# Editing a minibinder against a DUF2442 domain-containing protein

The target is a DUF2442 domain-containing protein from Hyphomicrobiales.

Target sequence: MTEGLRIASADVVRHGVLQVRWADGTSGLVDLKGIIARGGVFAFLSRETAFAKVSVSADGRGVQWTDPDGDIISIASDALAARLNVVTDLAA

Starting binder sequence: REKILLAFNPFGPSLAELRERLREEIKEAIGEFISERVVEYLEEEGIDVEGDVDGDYAWFLLDVPESEAEETEDRTKEFAEELAAEIEEYLASN

Modelled complex:
């Protein structure tokens, strides 16, 4: 079962960076700027206003956006955990 | 439709310690092998998928109908876990 990585909340810290909290109490900053910079399905998130519209899926399995074509573009919880690195917003 | 980015760590995220029988080059090769086999599996099922390896993770970008997203995500992880277990068993027989 993959229930141990349910996302409780995701908040935008700045463009390309989310503060993610998992149901088990794990939390941290997830830097998505690299994924956005690679383009493809995530390219529309290069607009800050589009990125800001992130939501957590109803079952907590990932975060998601709706792209300009109406498709759901999502990043699974495990993929967010894989990019859970260091606190990087101290440069502000 | 929904496009889902998944990540899978064959060696677990909680311990960075390499087991004595695994090295960095073998770890990267295993990740690439798993990524390629998972992509082939999903493509045989008619699922649009891109795979990559970055750091300790094999990455999969799935493109599926929304009603199939949870099942496809679970099947992908289950297949990758089974493949990793088969590799571990194979290596232990050397």
């Amino acid at each position: 079962m993959t229930e141990g990585l349910r996302i409780a909340s995701a908040d935008v810290v700045r463009h390309g960076v989310l503060q993610v909290r998992w149901a088990d109490g794990t939390s941290g900053l997830v830097d998505l700027k690299g994924i956005i910079a690679r383009g493809g399905v995530f390219a529309f998130l290069s607009r800050e206003t589009a990125f800001a519209k992130v939501s957590v899926s109803a079952d907590g399995r990932g975060v998601q956006w709706t792209d300009p074509d109406g498709d759901i573009i999502s990043i699974a919880s495990d993929a967010l955990a894989a990019r859970l690195n260091v606190v990087t917003d101290l440069a502000a | 439709r929904e496009k889902i980015l998944l990540a899978f760590n064959p060696f677990g995220p909680s311990l960075a310690e390499l087991r004595e029988r695994l090295r960095e080059e073998i770890k990267e090769a295993i990740g690439e092998f798993i990524s390629e086999r998972v992509v082939e599996y999903l493509e045989e099922e008619g699922i649009d998928v891109e795979g990559d390896v970055d750091g300790d993770y094999a990455w999969f970008l799935l493109d599926v109908p929304e009603s199939e997203a949870e099942e496809t995500e679970d099947r992908t992880k289950e297949f990758a876990e089974e493949l990793a277990a088969e590799i571990e068993e194979y290596l232990a027989s050397n």

All structures and outcomes here are computed predictions, and none has been checked by experiment.

## 1. D52E

The first edit lengthens an acidic side chain on the binder's second strand. The starting design cannot be placed reliably on the target, so D52 has no known partner.

The variant scores above the starting design and becomes the baseline. E52 forms a salt bridge with target R38. Glutamate is one methylene longer than aspartate, and that extra reach probably lets its charge meet the arginine.

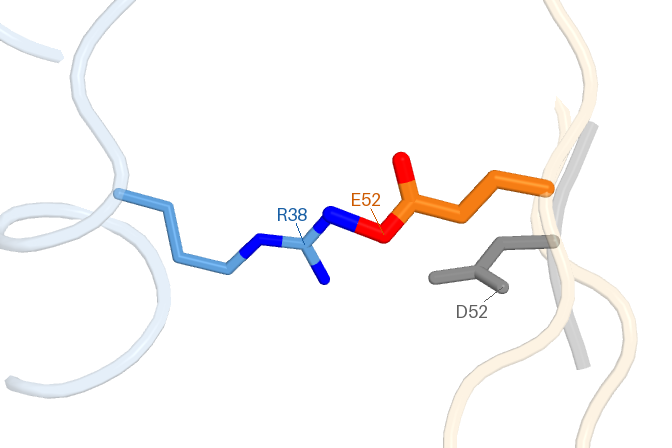
D52E beside target R38, with the old side chain in gray, the new one in orange and the target in blue. Dashes in these pictures mark polar contacts in a single prediction; the text follows the consensus of the predictions, so the two can differ.

## 2. A58F

Binder A58, on the third strand, has no consistent contact with the target. This edit replaces its methyl group with an aromatic ring.

The result falls far below the baseline, and the prediction no longer settles on a binding position. No lost contact explains this, though the ring may crowd the binder's own fold.

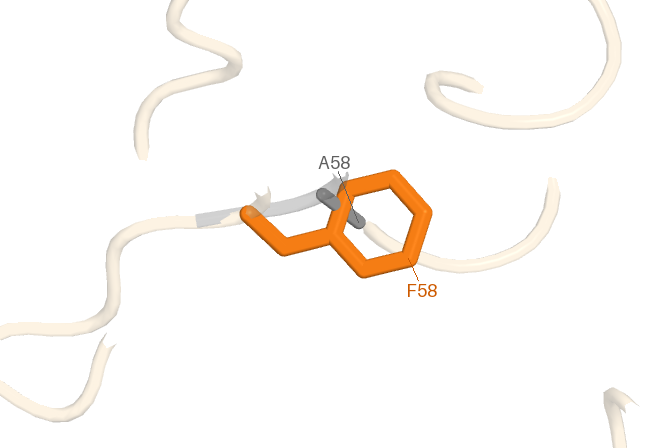
A58F, with no target residue near enough to draw.

## 3. L61K

Farther along the third strand, binder L61 rests against target V41. The edit swaps this hydrophobic side chain for a charged one.

This variant scores far below the baseline and has no dependable docked arrangement. Valine offers a lysine no charge partner or hydrogen bond, so the likely cost is giving up a well-matched nonpolar contact.

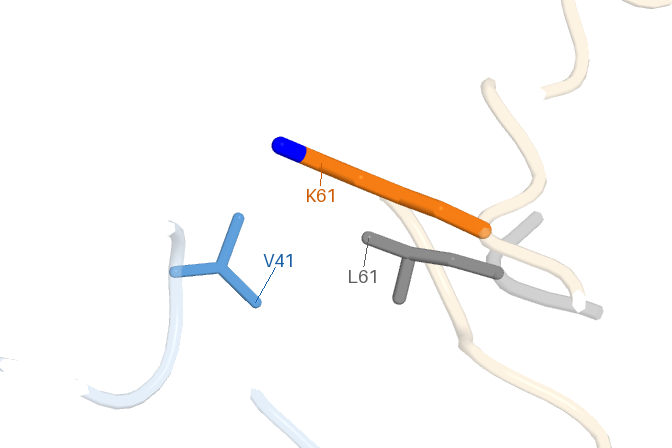
L61K near target V41, with the variant laid onto the earlier design's pose.

## 4. R1N

The binder's first residue makes a backbone-to-backbone hydrogen bond with target I72. Here its arginine becomes a shorter, neutral asparagine.

The score drops below the baseline, and the binder's placement becomes uncertain. Asparagine could make the same backbone bond, so that contact does not explain the loss. One possibility is that a positive charge helps near target D71.

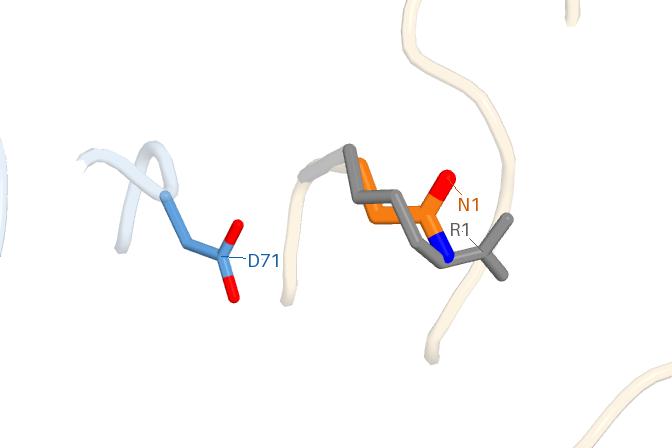
R1N near target D71.

## 5. L5I

Binder L5, on the first strand, sits against target I35, F42 and I75, while its backbone hydrogen-bonds to target S74 and A76. Isoleucine keeps its size and hydrophobicity but moves the branch closer to the backbone.

The variant lands far below the baseline, with no reliable model of the complex. Shape appears to matter here: the earlier branch may fit the hydrophobic patch poorly or disturb the pairing between binder and target strands.

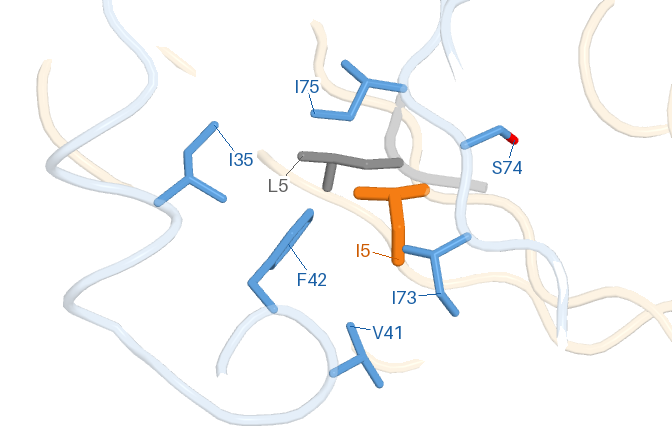
L5I among target I35, V41, F42, I73, S74 and I75.

## 6. K3D

On the same strand, binder K3 lies along target V41 and I73 and forms a salt bridge with target D71. Its backbone hydrogen-bonds to target I72 and S74. This edit shortens the side chain and reverses its charge.

With aspartate, the design scores far below the baseline and loses its defined position on the target. Both the hydrocarbon stem and the positive tip are gone, and either loss could matter. Repulsion from D71 may add to the cost.

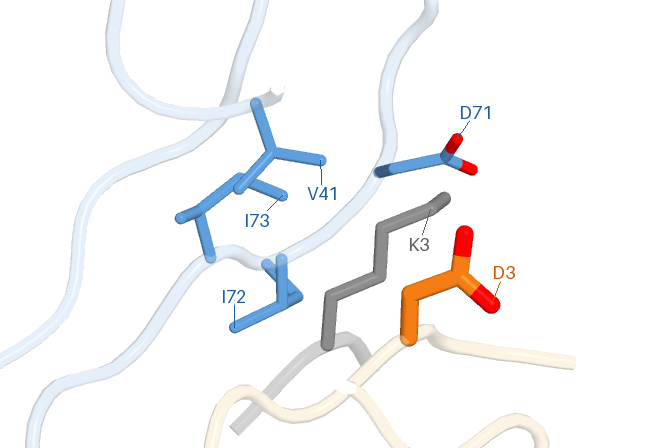
K3D with target V41, D71, I72 and I73.

## 7. K3L

Binder K3 now becomes leucine, which offers a nonpolar surface to target V41 and I73 but has no charge for target D71.

This too comes out far below the baseline, again without a trustworthy pose. Hydrophobicity alone seems insufficient, which suggests that the site needs lysine's charge, its unbranched reach, or both.

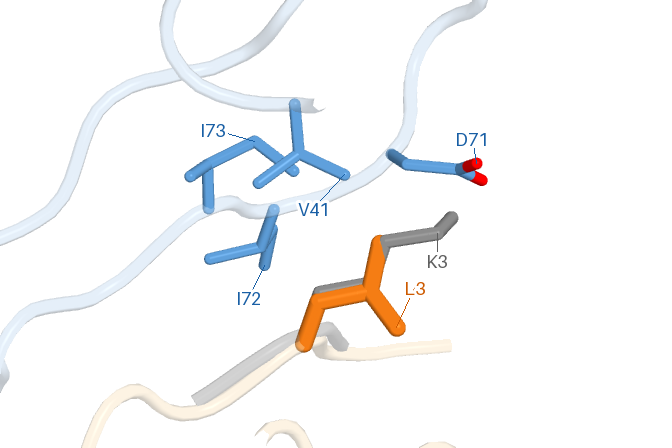
K3L with target V41, D71, I72 and I73.

## 8. K77Y

Binder K77, on the third helix, forms a salt bridge with target D78. The edit puts an uncharged aromatic side chain in its place.

The variant scores above the baseline, and Y77 is carried forward. The tyrosine only grazes target A76 and D78, while binder D54 switches its salt bridge from target R38 to R83. Such light contact hardly accounts for the gain, so a small shift across the interface may contribute. The K77 salt bridge is evidently dispensable in the model.

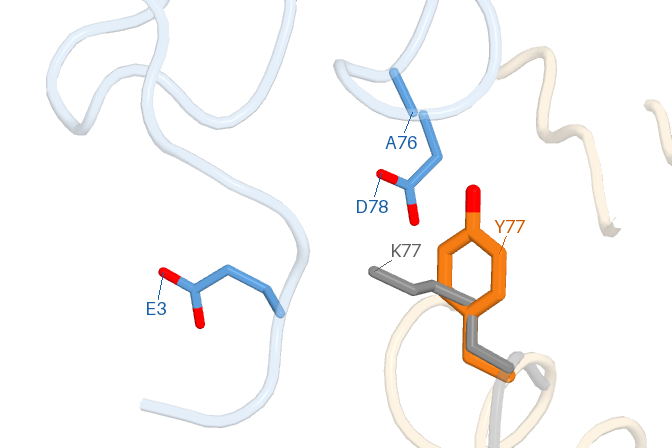
K77Y near target E3, A76 and D78.

## 9. K3S

This edit puts a small, polar serine in place of binder K3, the residue that spans target V41 and I73 to reach D71.

Serine leaves the design far below the baseline, its docking unresolved. Acidic, hydrophobic and small polar replacements have now all fared badly, although each could in principle keep the backbone bonds. The simplest reading is that lysine suits this site by combining a long nonpolar stem with a positive end.

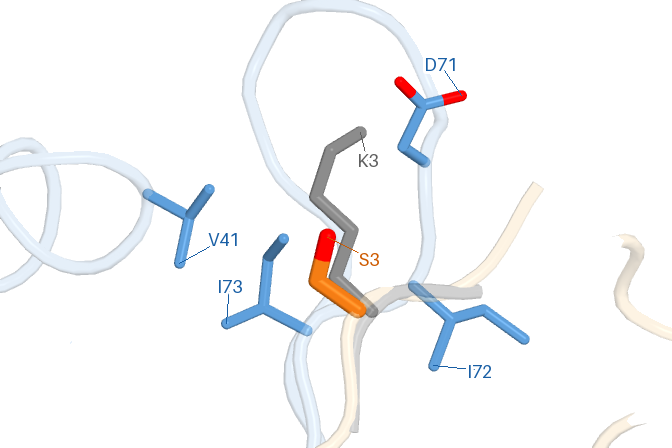
K3S with target V41, D71, I72 and I73.

## 10. E88A

Binder E88 lies late in the third helix and makes no lasting contact with the target. The edit trims it to alanine.

Scoring above the baseline, this variant takes its place. A88 also stays clear of the target, so the contacts give no explanation. Alanine's preference for helices, or the removal of a negative charge from an acidic binder, may help indirectly.

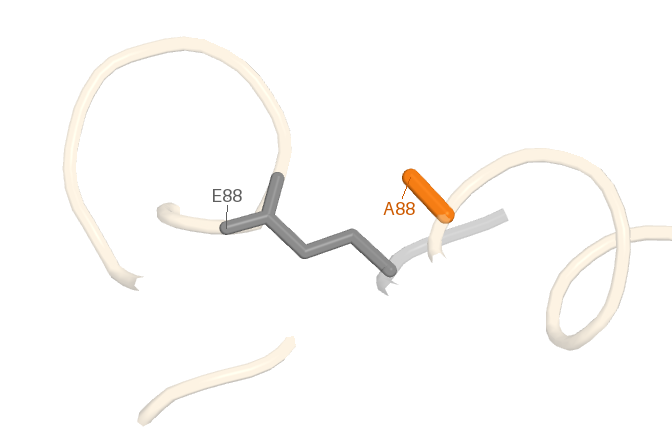
E88A, with no target residue close enough to show.

## 11. W59E

Binder W59, on the third strand, covers target A79, A82 and R83. The edit exchanges its large ring system for an acidic side chain.

The variant scores about level with the baseline, and W59 stays. E59 forms salt bridges with target R38 and R83, which plausibly make up for the lost packing. This surface presents both small nonpolar residues and arginines, so it seems to accept either chemistry.

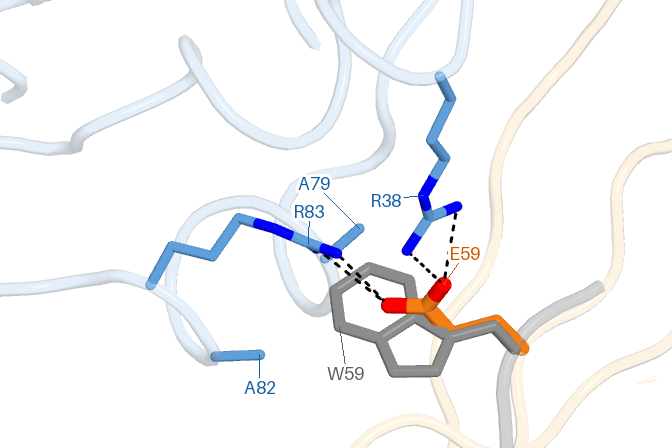
W59E with target R38, A79, A82 and R83.

## 12. E70A

Binder E70, on the third helix, leans on target R61 and forms a salt bridge with it, but also sits close to the negatively charged target D59. Alanine removes the charge and most of the side chain.

The score rises above the baseline, and A70 is kept. It still nestles against R61. Relieving the repulsion from D59 probably outweighs losing the salt bridge, a reminder to judge a charge by all of its neighbors.

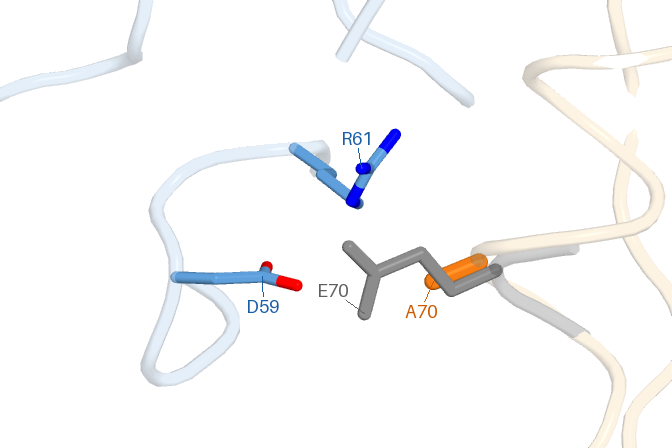
E70A beside target D59 and R61.

## 13. E28R

This edit reverses the charge of binder E28, a second-helix residue with no persistent target contact.

It scores below the baseline and is dropped. R28 does not engage the target either, leaving the decline unexplained by contacts. The change may upset the balance of charges within the binder.

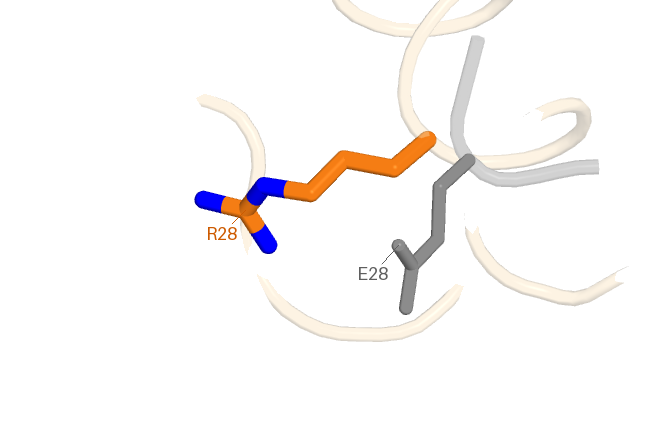
E28R, with no target residue within drawing range.

## 14. L6F

Binder L6, on the first strand, just brushes target A76 and A79. Phenylalanine makes the side chain larger and more rigid.

The variant finishes far below the baseline, even though F6 now presses against target D78. An aspartate is a poor partner for a nonpolar ring, and the added bulk may also disturb neighboring binder L5. A new contact need not be a favorable one.

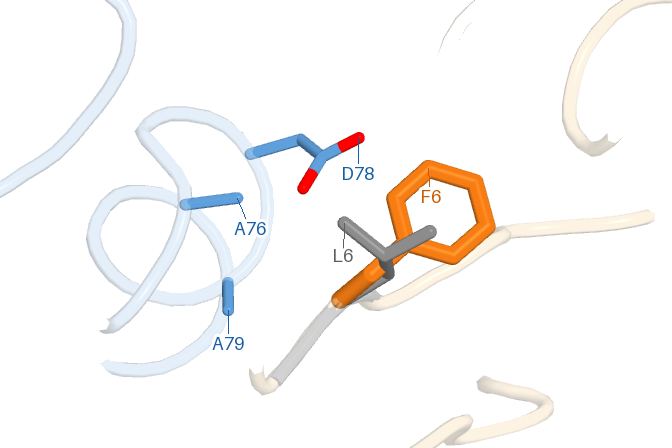
L6F near target A76, D78 and A79.

## 15. E2R/S14P/E43R

Three edits arrive together. Binder E2, on the first strand, lies against target I72 and hydrogen-bonds to target S74. Neither S14, in a binder loop, nor E43, on its second helix, regularly touches the target.

The combination scores above the baseline, and all three edits are carried forward. R2 keeps the packing against I72 but hydrogen-bonds to target Q64 instead, while binder E66 loses its contact with I72. P14 and R43 remain off the interface. The new hydrogen bond, a stiffer loop or a less negative binder could each help, but no edit can be credited separately.

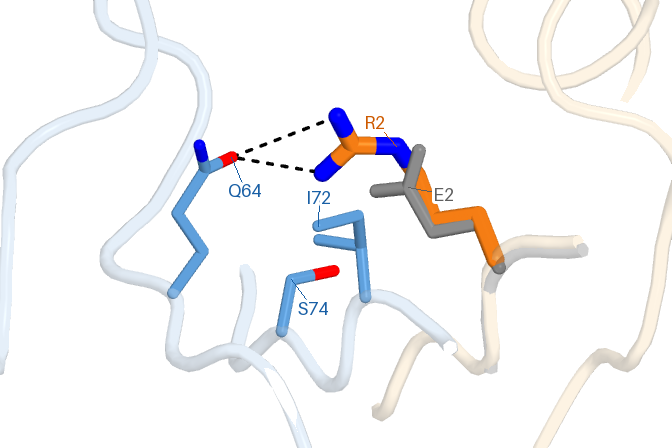
E2R with target Q64, I72 and S74.

## 16. E73D

Binder E73, on the third helix, forms a salt bridge with target R61. Aspartate keeps the charge on a shorter side chain.

The design sinks far below the baseline. D73 makes only glancing contact with target R61 and A76, and binder D74 now sits near the like-charged target E3. As at binder position 52, glutamate's reach seems important for meeting an arginine. Aspartate's weaker preference for helices may also play a part.

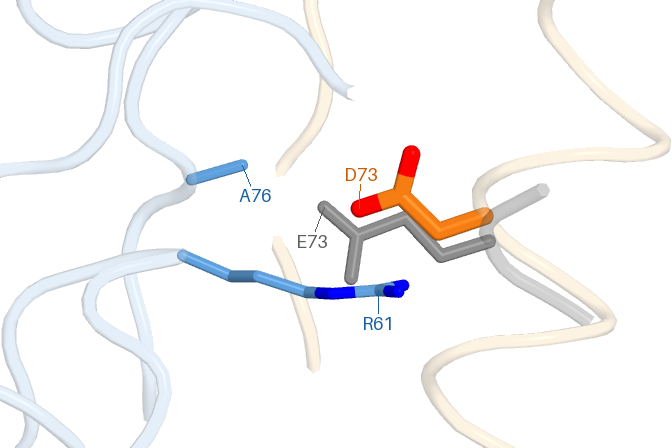
E73D near target R61 and A76.

## 17. G12R

Binder G12 sits in a loop and has no stable contact with the target. The edit introduces a long, positively charged side chain.

This variant scores far below the baseline. R12 merely skims target T2, which does little to explain the drop. Glycine can adopt backbone angles that other residues resist, and the loop may depend on that freedom.

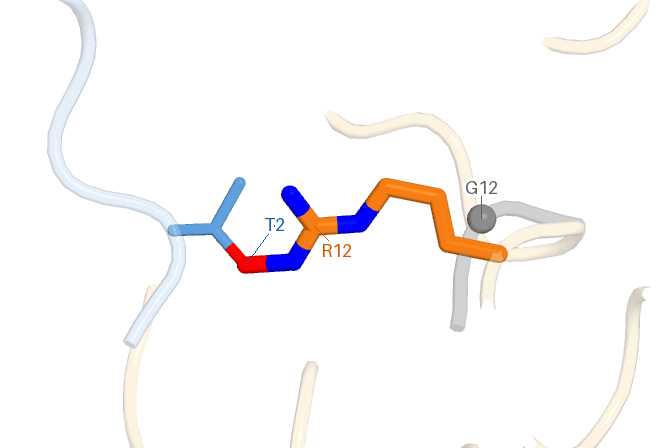
G12R near target T2.

## The final design

The best design is variant 15, which carries E2R/S14P/E43R/D52E/E70A/K77Y/E88A. It scores far above the starting design, and its interface is predicted with confidence.

Final binder sequence: RRKILLAFNPFGPPLAELRERLREEIKEAIGEFISERVVEYLREEGIDVEGEVDGDYAWFLLDVPESEAAETEDRTYEFAEELAAEIAEYLASN

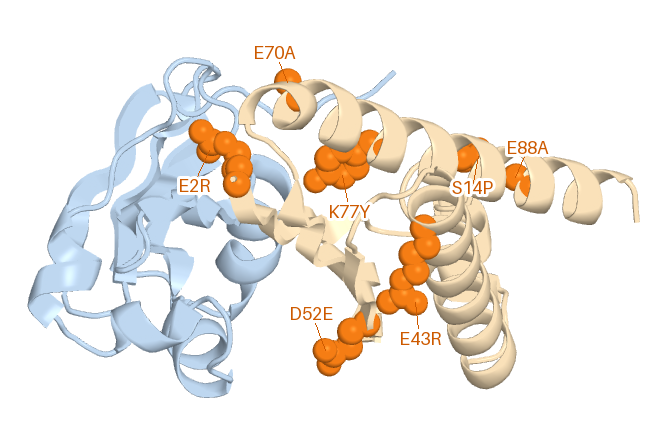
The final complex, with the target in pale blue, the binder in pale orange and side chains that differ from the start as orange spheres.

## What this target wants from a binder

The predictions favor a binder strand that pairs, backbone to backbone, with target I72, S74 and A76. Along it, they favor K3 for crossing target V41 and I73 to reach D71, and L5 for the patch formed by target I35, F42 and I75. Binder R1 is preferred over asparagine, and binder L61 gives target V41 a nonpolar partner.

Around this core, the modelled interface pairs acids with the target's arginines. In the final design, binder E52 and D54 meet R38, while E73 and D74 meet R61, and glutamate is favored over aspartate at positions 52 and 73. Binder position 70, near target D59, does better with a small neutral residue.

Against the target's helix, binder A7 touches A79, Y57 touches A82, and Y77, preferred over lysine, now rests on D78. Binder position 59 accepts either tryptophan for packing or glutamate for salt bridges.

The predictions argue against replacing binder K3, moving the branch of L5, shortening E73 or putting lysine at position 61. They also disfavor phenylalanine at binder positions 6 and 58 and arginine at 12 and 28, so a residue that touches the target little or not at all is not necessarily free to change.